# Reshaping a minibinder against a Microbacterium core-binding domain protein

The starting design is a 70-residue minibinder that lays two helices against a mostly helical patch of its target, a core-binding (CB) domain-containing protein from Microbacterium.

Target sequence: MTTKQPAGQGGGGEKQQRRSRSRQPGSIQAYDTDAGKRWRFQIYVLKDPEYPEMGSRRLTRSGFTSTDEANDALQEALKQRKQNEKFGNKVPAVGTYADEWAAGLKLAASTITGYKKIIRNHIRPQLGAIRLDKLTATRIARHYRDLEDHGRNDEYGKGQPLSANSVHKVHVVLGAILDAGT

Starting binder: MSDREALRVFRRMWEIGLLGGGLRVSADVLEIMLRAESKSEIAREVERLFRRAGKPPEKAEEFRRLLEEV

Computed backbone of the complex, before any changes:
């Protein structure tokens, strides 16, 4: 009747299974209700498979009346998660694309580091979560205006204008983004 | 013009080298395209902007031709 045991629970008795696979029903947890014992599981899934930059959420399914029922449902949910991740992430977010673009450049490492700093400080904060094909002219204009007026995320002169070299790099990165997303 | 049209024009400007200089000129071009009521107004306003930015007159002509493609 285990199920094993609970891992942590399983047992109180449960310890040596720590080194074994039988501690692995850690995703299935029992709880009590007025109608008797029930089981639930929790897994993490992407909030939106098409926008991995939006992060993950916890998917909870509960109310199962046996561990076997919960485990069957858990295995189906894991299968669906894998399928969603494989097929639902067709168009990356701007931030993800920009980082992959910079990492793929065939340039000196210091130059690549410079582009990654621009992306981290001047692209991702306002644009990074936007799906590549949903970036709009309105968003870009507002972003350019904000950078020109405020110099966002400048480490030593927050609120200072960007240097000419940084402006050039912002243009290059946004050009690559537009080339990929339009 | 519509946002989609403005983005298409802006991307083409990048492709043919019309987007040089600072972020201010680029933001101004986008804002002109988004607010103006006609392509004639856009062409006129961008020509004035490019002149004030010191761009050669040929750049405004290139932009005008580009604008007619969309």
């Amino acid at each position: 009747m285990t199920t094993k045991q609970p891992a942590g629970q399983g047992g109180g008795g449960e310890k040596q299974q720590r080194r074994s696979r039988s501690r692995q029903p850690g995703s299935i947890q029992a709880y009590d209700t007025d109608a008797g014992k029930r089981w639930r599981f929790q897994i993490y899934v992407l909030k939106d498979p098409e926008y991995p930059e939006m992060g993950s959420r916890r998917l909870t399914r509960s109310g199962f009346t046996s561990t076997d029922e919960a485990n069957d449902a858990l295995q189906e949910a894991l299968k669906q998660r894998k399928q969603n991740e494989k097929f639902g992430n067709k168009v990356p977010a701007v931030g993800t694309y920009a980082d992959e673009w910079a990492a793929g450049l065939k340039l000196a490492a210091s130059t690549i580091t410079g582009y990654k700093k621009i992306i981290r400080n001047h692209i991702r904060p306002q644009l990074g979560a936007i799906r590549l094909d949903k970036l709009t002219a309105t968003r870009i204009a507002r972003h350019y205006r904000d950078l020109e007026d405020h110099g966002r995320n400048d480490e030593y002169g927050k609120g200072q204008p960007l240097s000419a070299n940084s402006v050039h790099k912002v243009h290059v990165v946004l050009g690559a983004i537009l080339d990929a997303g339009t | 013009m519509s946002d989609r049209e403005a983005l298409r024009v802006f991307r083409r400007m990048w492709e043919i080298g019309l987007l040089g200089g600072g972020l201010r000129v680029s933001a101004d071009v986008l804002e002109i395209m988004l607010r103006a009521e006609s392509k004639s107004e856009i062409a006129r306003e961008v020509e004035r902007l490019f002149r004030r930015a010191g761009k050669p007159p040929e750049k405004a002509e290139e932009f005008r031709r580009l604008l007619e493609e969309v």

On the binder's first helix, Asp3 hydrogen-bonds to the target's Ala137 and Thr138, Leu7 rests against Leu178, and Arg11 forms a salt bridge with Asp179. On the second, Leu23 nestles among the target's Tyr144, Leu147, Glu148 and Val167, while Asp28 and Glu31 pair with Arg145. Throughout, residues numbered above 130 are the target's and the others are the binder's.

All structures and outcomes here come from computation, not experiment.

## Asp3 to Glu and Leu30 to Phe

True or false: changing Asp3 to Glu and Leu30 to Phe strengthens binding? False; predicted binding gets much weaker.

Glu3 keeps the hydrogen bonds of Asp3 but stops packing against the target's Ala137. Phe30 meets Ala137, Ile140 and Ala141, just as leucine does. The larger side chains may fit poorly, but the contacts hardly explain so large a loss.

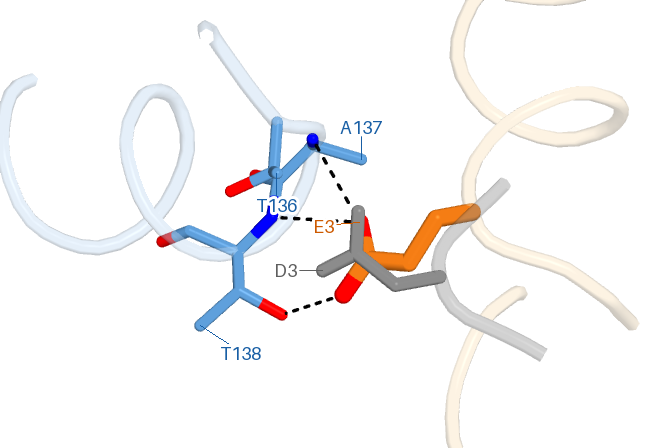
Binder Asp3 (gray) to Glu (orange), with target Thr136, Ala137 and Thr138 in blue. Each close-up shows one of several predicted models, with close polar atoms joined by dashes; only those that persist from model to model count as bonds in the text.

## Gly20 to Pro and Ala36 to Gly

True or false: compared with the parent sequence, Gly20 to Pro with Ala36 to Gly alters binding very little? False; predicted binding improves, and both changes are kept.

Both positions lie in binder loops and initially make no lasting contact. Pro20 now grazes the target's His171, while Gly36 stays out of the interface. Proline may usefully stiffen its loop, though neither change is tested alone.

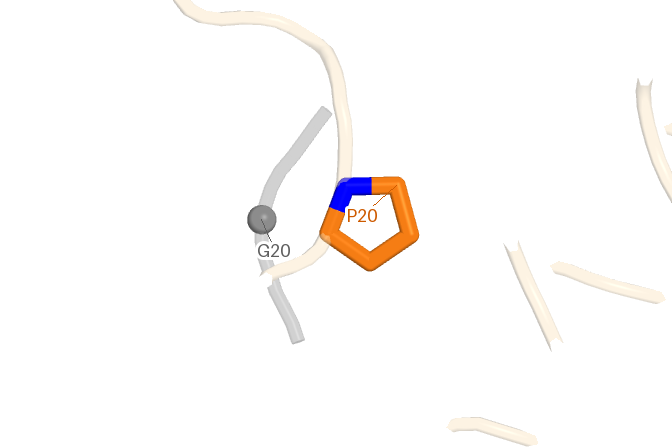
Gly20 to Pro, with the old binder overlaid on the new pose and no target residue near enough to draw.

## Leu7 to Met, Arg11 to Asp and Leu23 to Phe

Would Leu7 to Met, Arg11 to Asp and Leu23 to Phe be a step backward? Yes, predicted binding worsens sharply.

No reliable bound arrangement emerges. Replacing Arg11 removes the positive partner of the target's Asp179 and could introduce repulsion, but two hydrophobic contact residues change too, leaving the cause open.

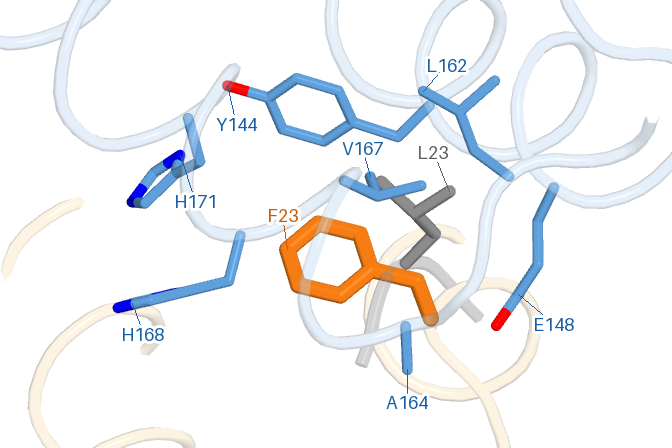
Leu23 to Phe, near target Tyr144, Leu162, Val167 and His171.

## Phe10 to Leu, Arg11 to Asp and Trp14 to Met

May I ask whether Phe10 to Leu, Arg11 to Asp and Trp14 to Met are bad news for binding? No, the prediction is good news, and all three enter the parent sequence.

The binder shifts. Position 10 moves from the target's Tyr144 to His171, and Asp11 hydrogen-bonds to His168 and, through backbone, to His171. Met14 lies against Val167, His168 and His171, whereas tryptophan covers His171, Val172 and Gly175. Binder Asp3 loses its bonds to Thr138, but Arg4 takes over the Asp179 salt bridge. Shedding two aromatic rings plausibly lets the first helix settle around His171.

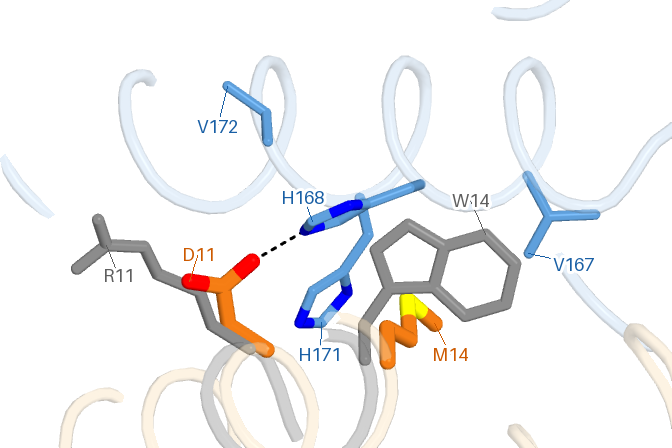
Trp14 to Met and Arg11 to Asp beside target Val167, His168, His171 and Val172, with the old binder overlaid on the new pose.

## Leu7 to Phe and Leu23 to Tyr

True or false: Leu7 to Phe with Leu23 to Tyr strengthens binding? False; modelled binding is far weaker.

Phe7 leaves the target's Ala137 and adds Ile140, Leu174 and Gly175, while Tyr23 adds Glu148 and Val170. Broader contact need not mean a better fit: the rigid ring at 7 or the hydroxyl at 23 may be hard to accommodate.

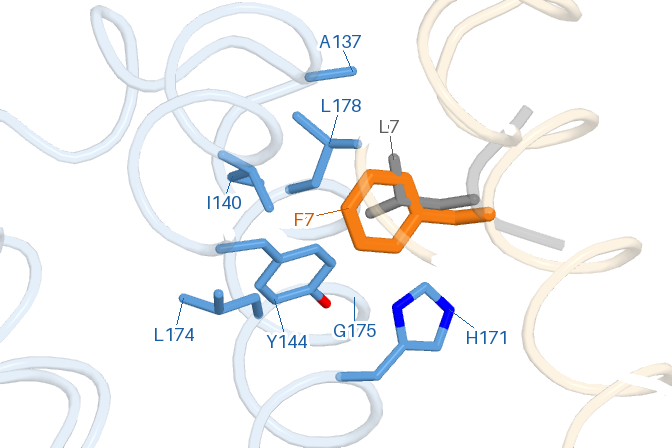
Leu7 to Phe, among target Ile140, His171, Leu174 and Leu178.

## Asp3 to Ala and Leu10 to Ala

True or false: Asp3 to Ala with Leu10 to Ala makes little difference? False; computed binding deteriorates badly.

The binder has no dependable placement. Alanine cannot reproduce the side-chain hydrogen bond from Asp3 to the target's Ala137 backbone, and offers His171 less surface than Leu10 does. Either loss could matter.

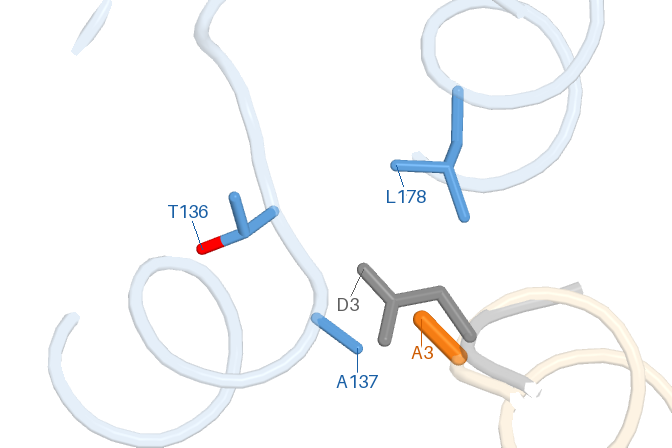
Asp3 to Ala, overlaid on the earlier pose beside target Thr136, Ala137 and Leu178.

## Leu7 to Val, Asp28 to Glu and Leu30 to Phe

Would Leu7 to Val, Asp28 to Glu and Leu30 to Phe set this binder back? Yes, predicted binding worsens greatly.

The new contacts are uncertain. Valine is shorter than leucine and less suited to helices, so it may miss the target's His171 and Leu178. Phe30 may crowd Ile140 and Ala141, and Glu28 lengthens a side chain already paired with Arg145.

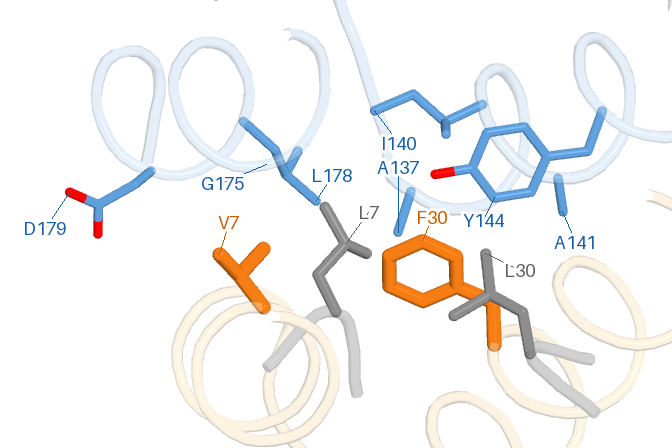
Leu7 to Val and Leu30 to Phe, with target Ala137, Ile140, Ala141 and Leu178.

## Leu7 to Gln and Leu23 to Trp

Might Leu7 to Gln and Leu23 to Trp be bad news for binding? Yes, the prediction is very bad news.

No convincing complex forms in the model. Glutamine brings a polar amide to where leucine meets the target's nonpolar Ala137 and Leu178. Tryptophan may be too large for the space among Tyr144, Leu147, Leu162 and Val167.

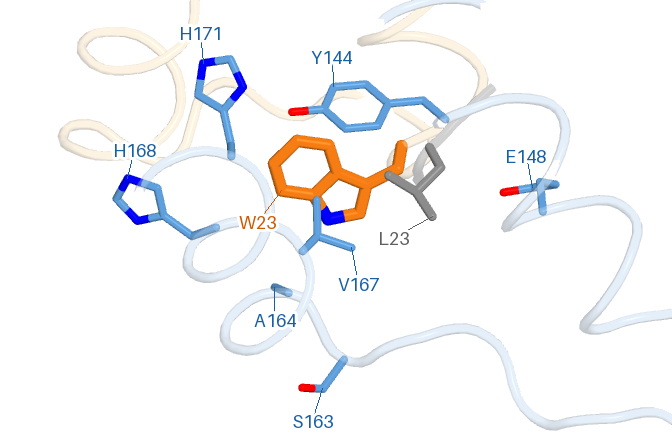
Leu23 to Trp, overlaid on the earlier pose near target Tyr144, Glu148, Val167 and His171.

## Asp11 to His, Met14 to Trp and Leu23 to Phe

True or false: Asp11 to His, Met14 to Trp and Leu23 to Phe together strengthen binding? False; binding is expected to be much weaker.

His11 touches the target's Gly175 and lacks aspartate's hydrogen bonds to His168 and His171. Trp14 also leaves His168, binder Leu7 loses His171, and Arg4 loses its salt bridge. Phe23 gains contacts, so the disturbed first helix seems the likelier cause.

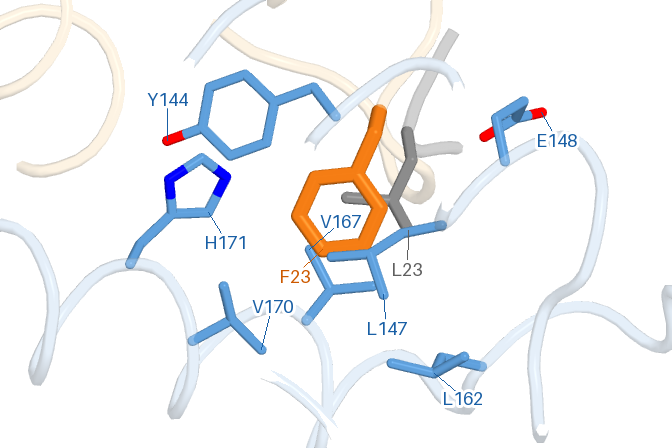
Leu23 to Phe, with target Tyr144, Leu147, Val167, Val170 and His171.

## Leu7 to Met and Leu23 to Phe

True or false: compared with the parent sequence, Leu7 to Met with Leu23 to Phe alters binding very little? False; predicted binding improves, and both changes are carried forward.

Flexible Met7 trades the target's Ala137 and Leu178 for Ile140 and Leu174 while retaining His171. Phe23 keeps leucine's neighbours and adds Glu148 and Val170, plausibly filling this largely hydrophobic pocket better. Binder Arg4 gains a hydrogen bond to Thr182.

The earlier, unsuccessful variant with Met7, Asp11 and Phe23 differs from this one only in having Phe10 and Trp14. The same changes can thus fare very differently depending on their neighbours.

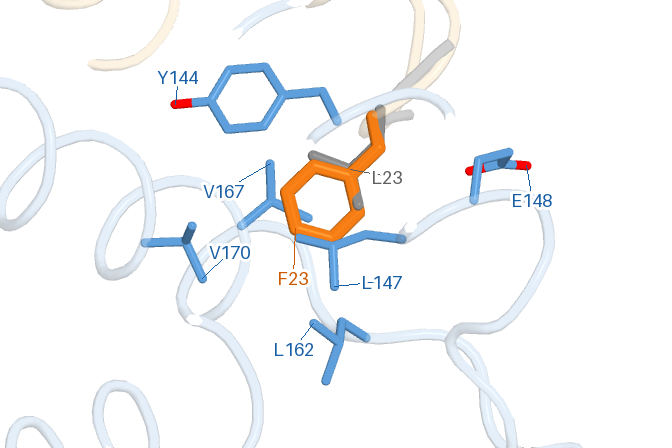
Leu23 to Phe, among target Tyr144, Leu147, Glu148, Leu162, Val167 and Val170.

## Met7 to Gln, Asp11 to Asn and Arg24 to Lys

Would Met7 to Gln, Asp11 to Asn and Arg24 to Lys be a step backward? Yes, a long one for modelled binding.

The binder slips toward its starting contacts. Gln7 sits by the target's Thr136, Ala137 and Leu178, and Asn11 abandons the histidines for Asp179, which loses binder Arg4. Lys24 lacks arginine's salt bridge to Glu148 and lies near positively charged Arg145. These losses probably add up.

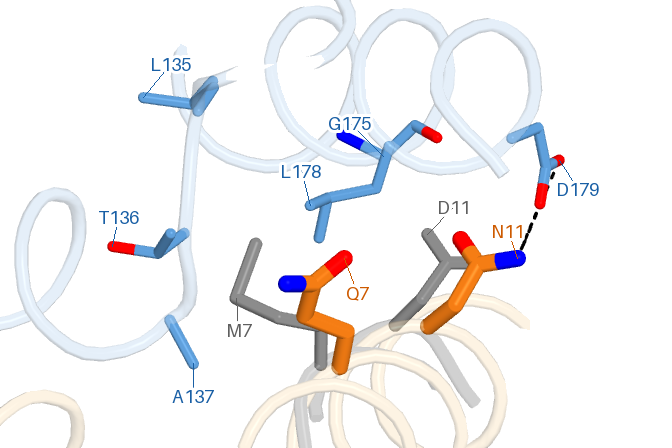
Met7 to Gln and Asp11 to Asn near target Thr136, Ala137, Leu178 and Asp179, with the old binder overlaid on the new pose.

## Asp28 to Glu and Leu30 to Trp

May I ask whether Asp28 to Glu and Leu30 to Trp are bad news? Yes, predicted binding suffers greatly.

The variant cannot be placed reliably. Leu30 rests on the target's small Ala141, close to the helix backbone, where tryptophan may lack room. Glu28 keeps its charge but could reach Arg145 awkwardly.

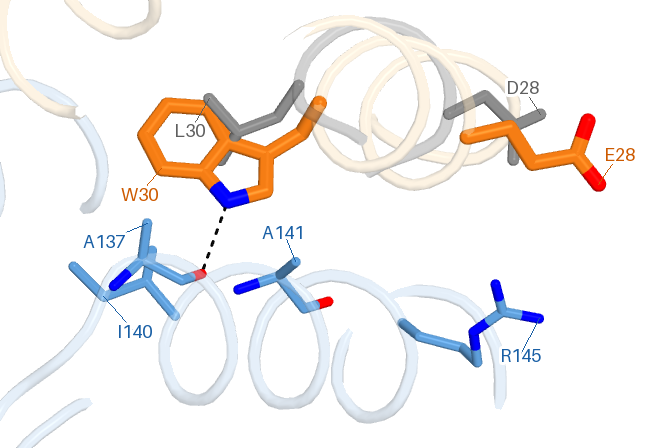
Leu30 to Trp and Asp28 to Glu, with target Ala137, Ile140, Ala141 and Arg145.

## Asp3 to Glu and Ala27 to Ile

True or false: Asp3 to Glu with Ala27 to Ile strengthens binding? False; computed binding is far weaker.

The bound geometry is unresolved. Ala27 tucks against the target's Ala141 and Arg145, where branched isoleucine could push the helices apart. The longer Glu3 may also fit less neatly beside Ala137.

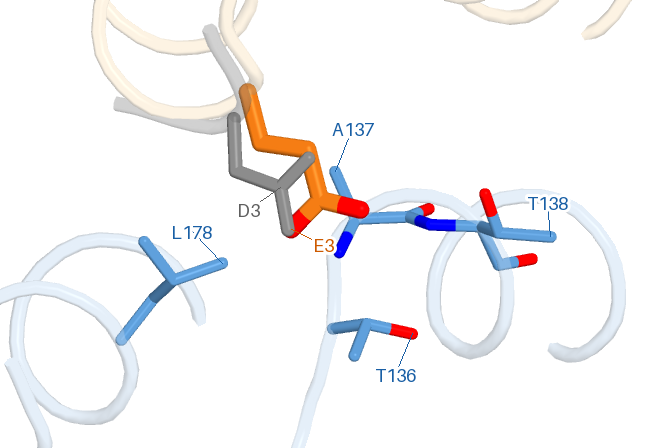
Asp3 to Glu, overlaid on the earlier pose beside target Thr136, Ala137, Thr138 and Leu178.

## Asp3 to Pro and Arg4 to Met

True or false: Asp3 to Pro with Arg4 to Met leaves binding much the same? False; predicted binding deteriorates severely.

No trustworthy pose remains. Proline lacks the carboxylate that bonds to the target's Ala137 backbone, and methionine cannot replace arginine's polar links to Asp179 and Thr182. The start of the first helix presumably loses its hold.

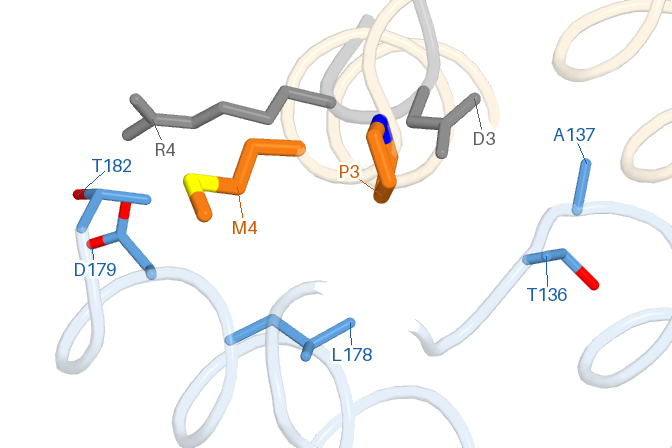
Arg4 to Met and Asp3 to Pro, with target Ala137, Leu178, Asp179 and Thr182.

## Leu10 to Phe, Phe23 to Tyr and Glu31 to Tyr

Would Leu10 to Phe, Phe23 to Tyr and Glu31 to Tyr be a step backward? Yes, binding is predicted to be far worse.

Without a clear pose, the cause is uncertain. Phe10 restores bulk near the target's His171, Tyr23 brings a hydroxyl to a mostly nonpolar pocket, and Tyr31 removes a charge paired with Arg145.

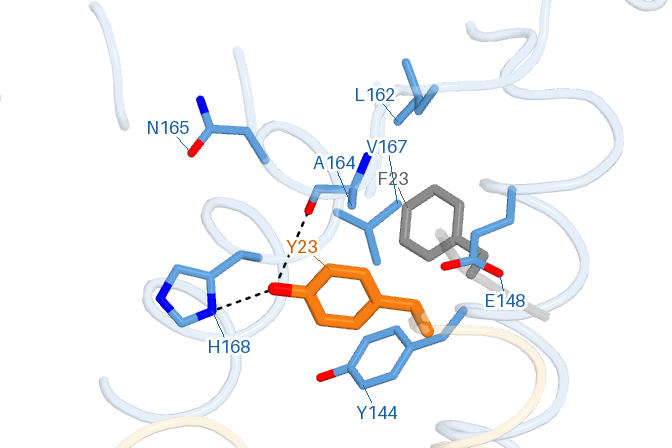
Phe23 to Tyr, near target Tyr144, Glu148, Leu162 and Val167.

## The final design and what the target favors

The best design carries Leu7 to Met, Phe10 to Leu, Arg11 to Asp, Trp14 to Met, Gly20 to Pro, Leu23 to Phe and Ala36 to Gly. It is predicted to bind far better than the start, with a confidently modelled interface.

Final binder: MSDREAMRVLDRMMEIGLLPGGFRVSADVLEIMLRGESKSEIAREVERLFRRAGKPPEKAEEFRRLLEEV

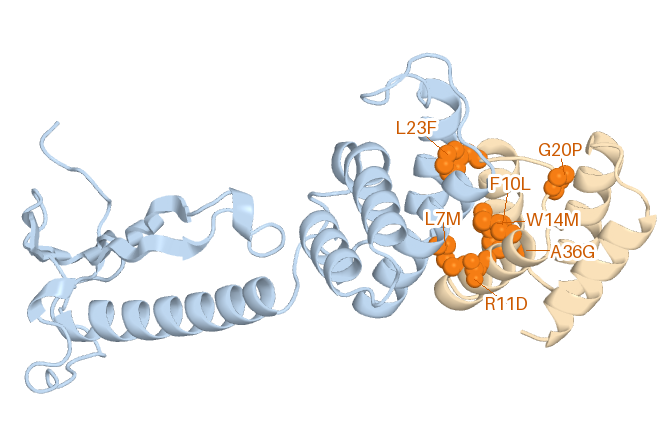
The final complex, with the target pale blue, the binder pale orange and side chains that differ from the start as orange spheres.

On the binder's first helix, the predictions favor Met7, Leu10 and Met14, nonaromatic hydrophobic residues gathered around the target's His171. Polar residues appear to hold that arrangement: Asp11 at His168, Asp3 at the Ala137 backbone, and Arg4 at Asp179 and Thr182.

On the second helix, they favor Phe23 in the pocket lined by the target's Tyr144, Leu147, Leu162, Val167 and Val170, with Ala27 and Leu30 against Ala141. Charges are complementary, as binder Arg24 faces Glu148, and Asp28 and Glu31 face Arg145.

The predictions disfavor variants with aromatic bulk at binder positions 7, 10, 14 or 30, glutamine or valine at 7, tyrosine or tryptophan at 23, isoleucine at 27, or altered polar anchors. Because every trial combines changes, these preferences are inferred from groups and may shift with the pose.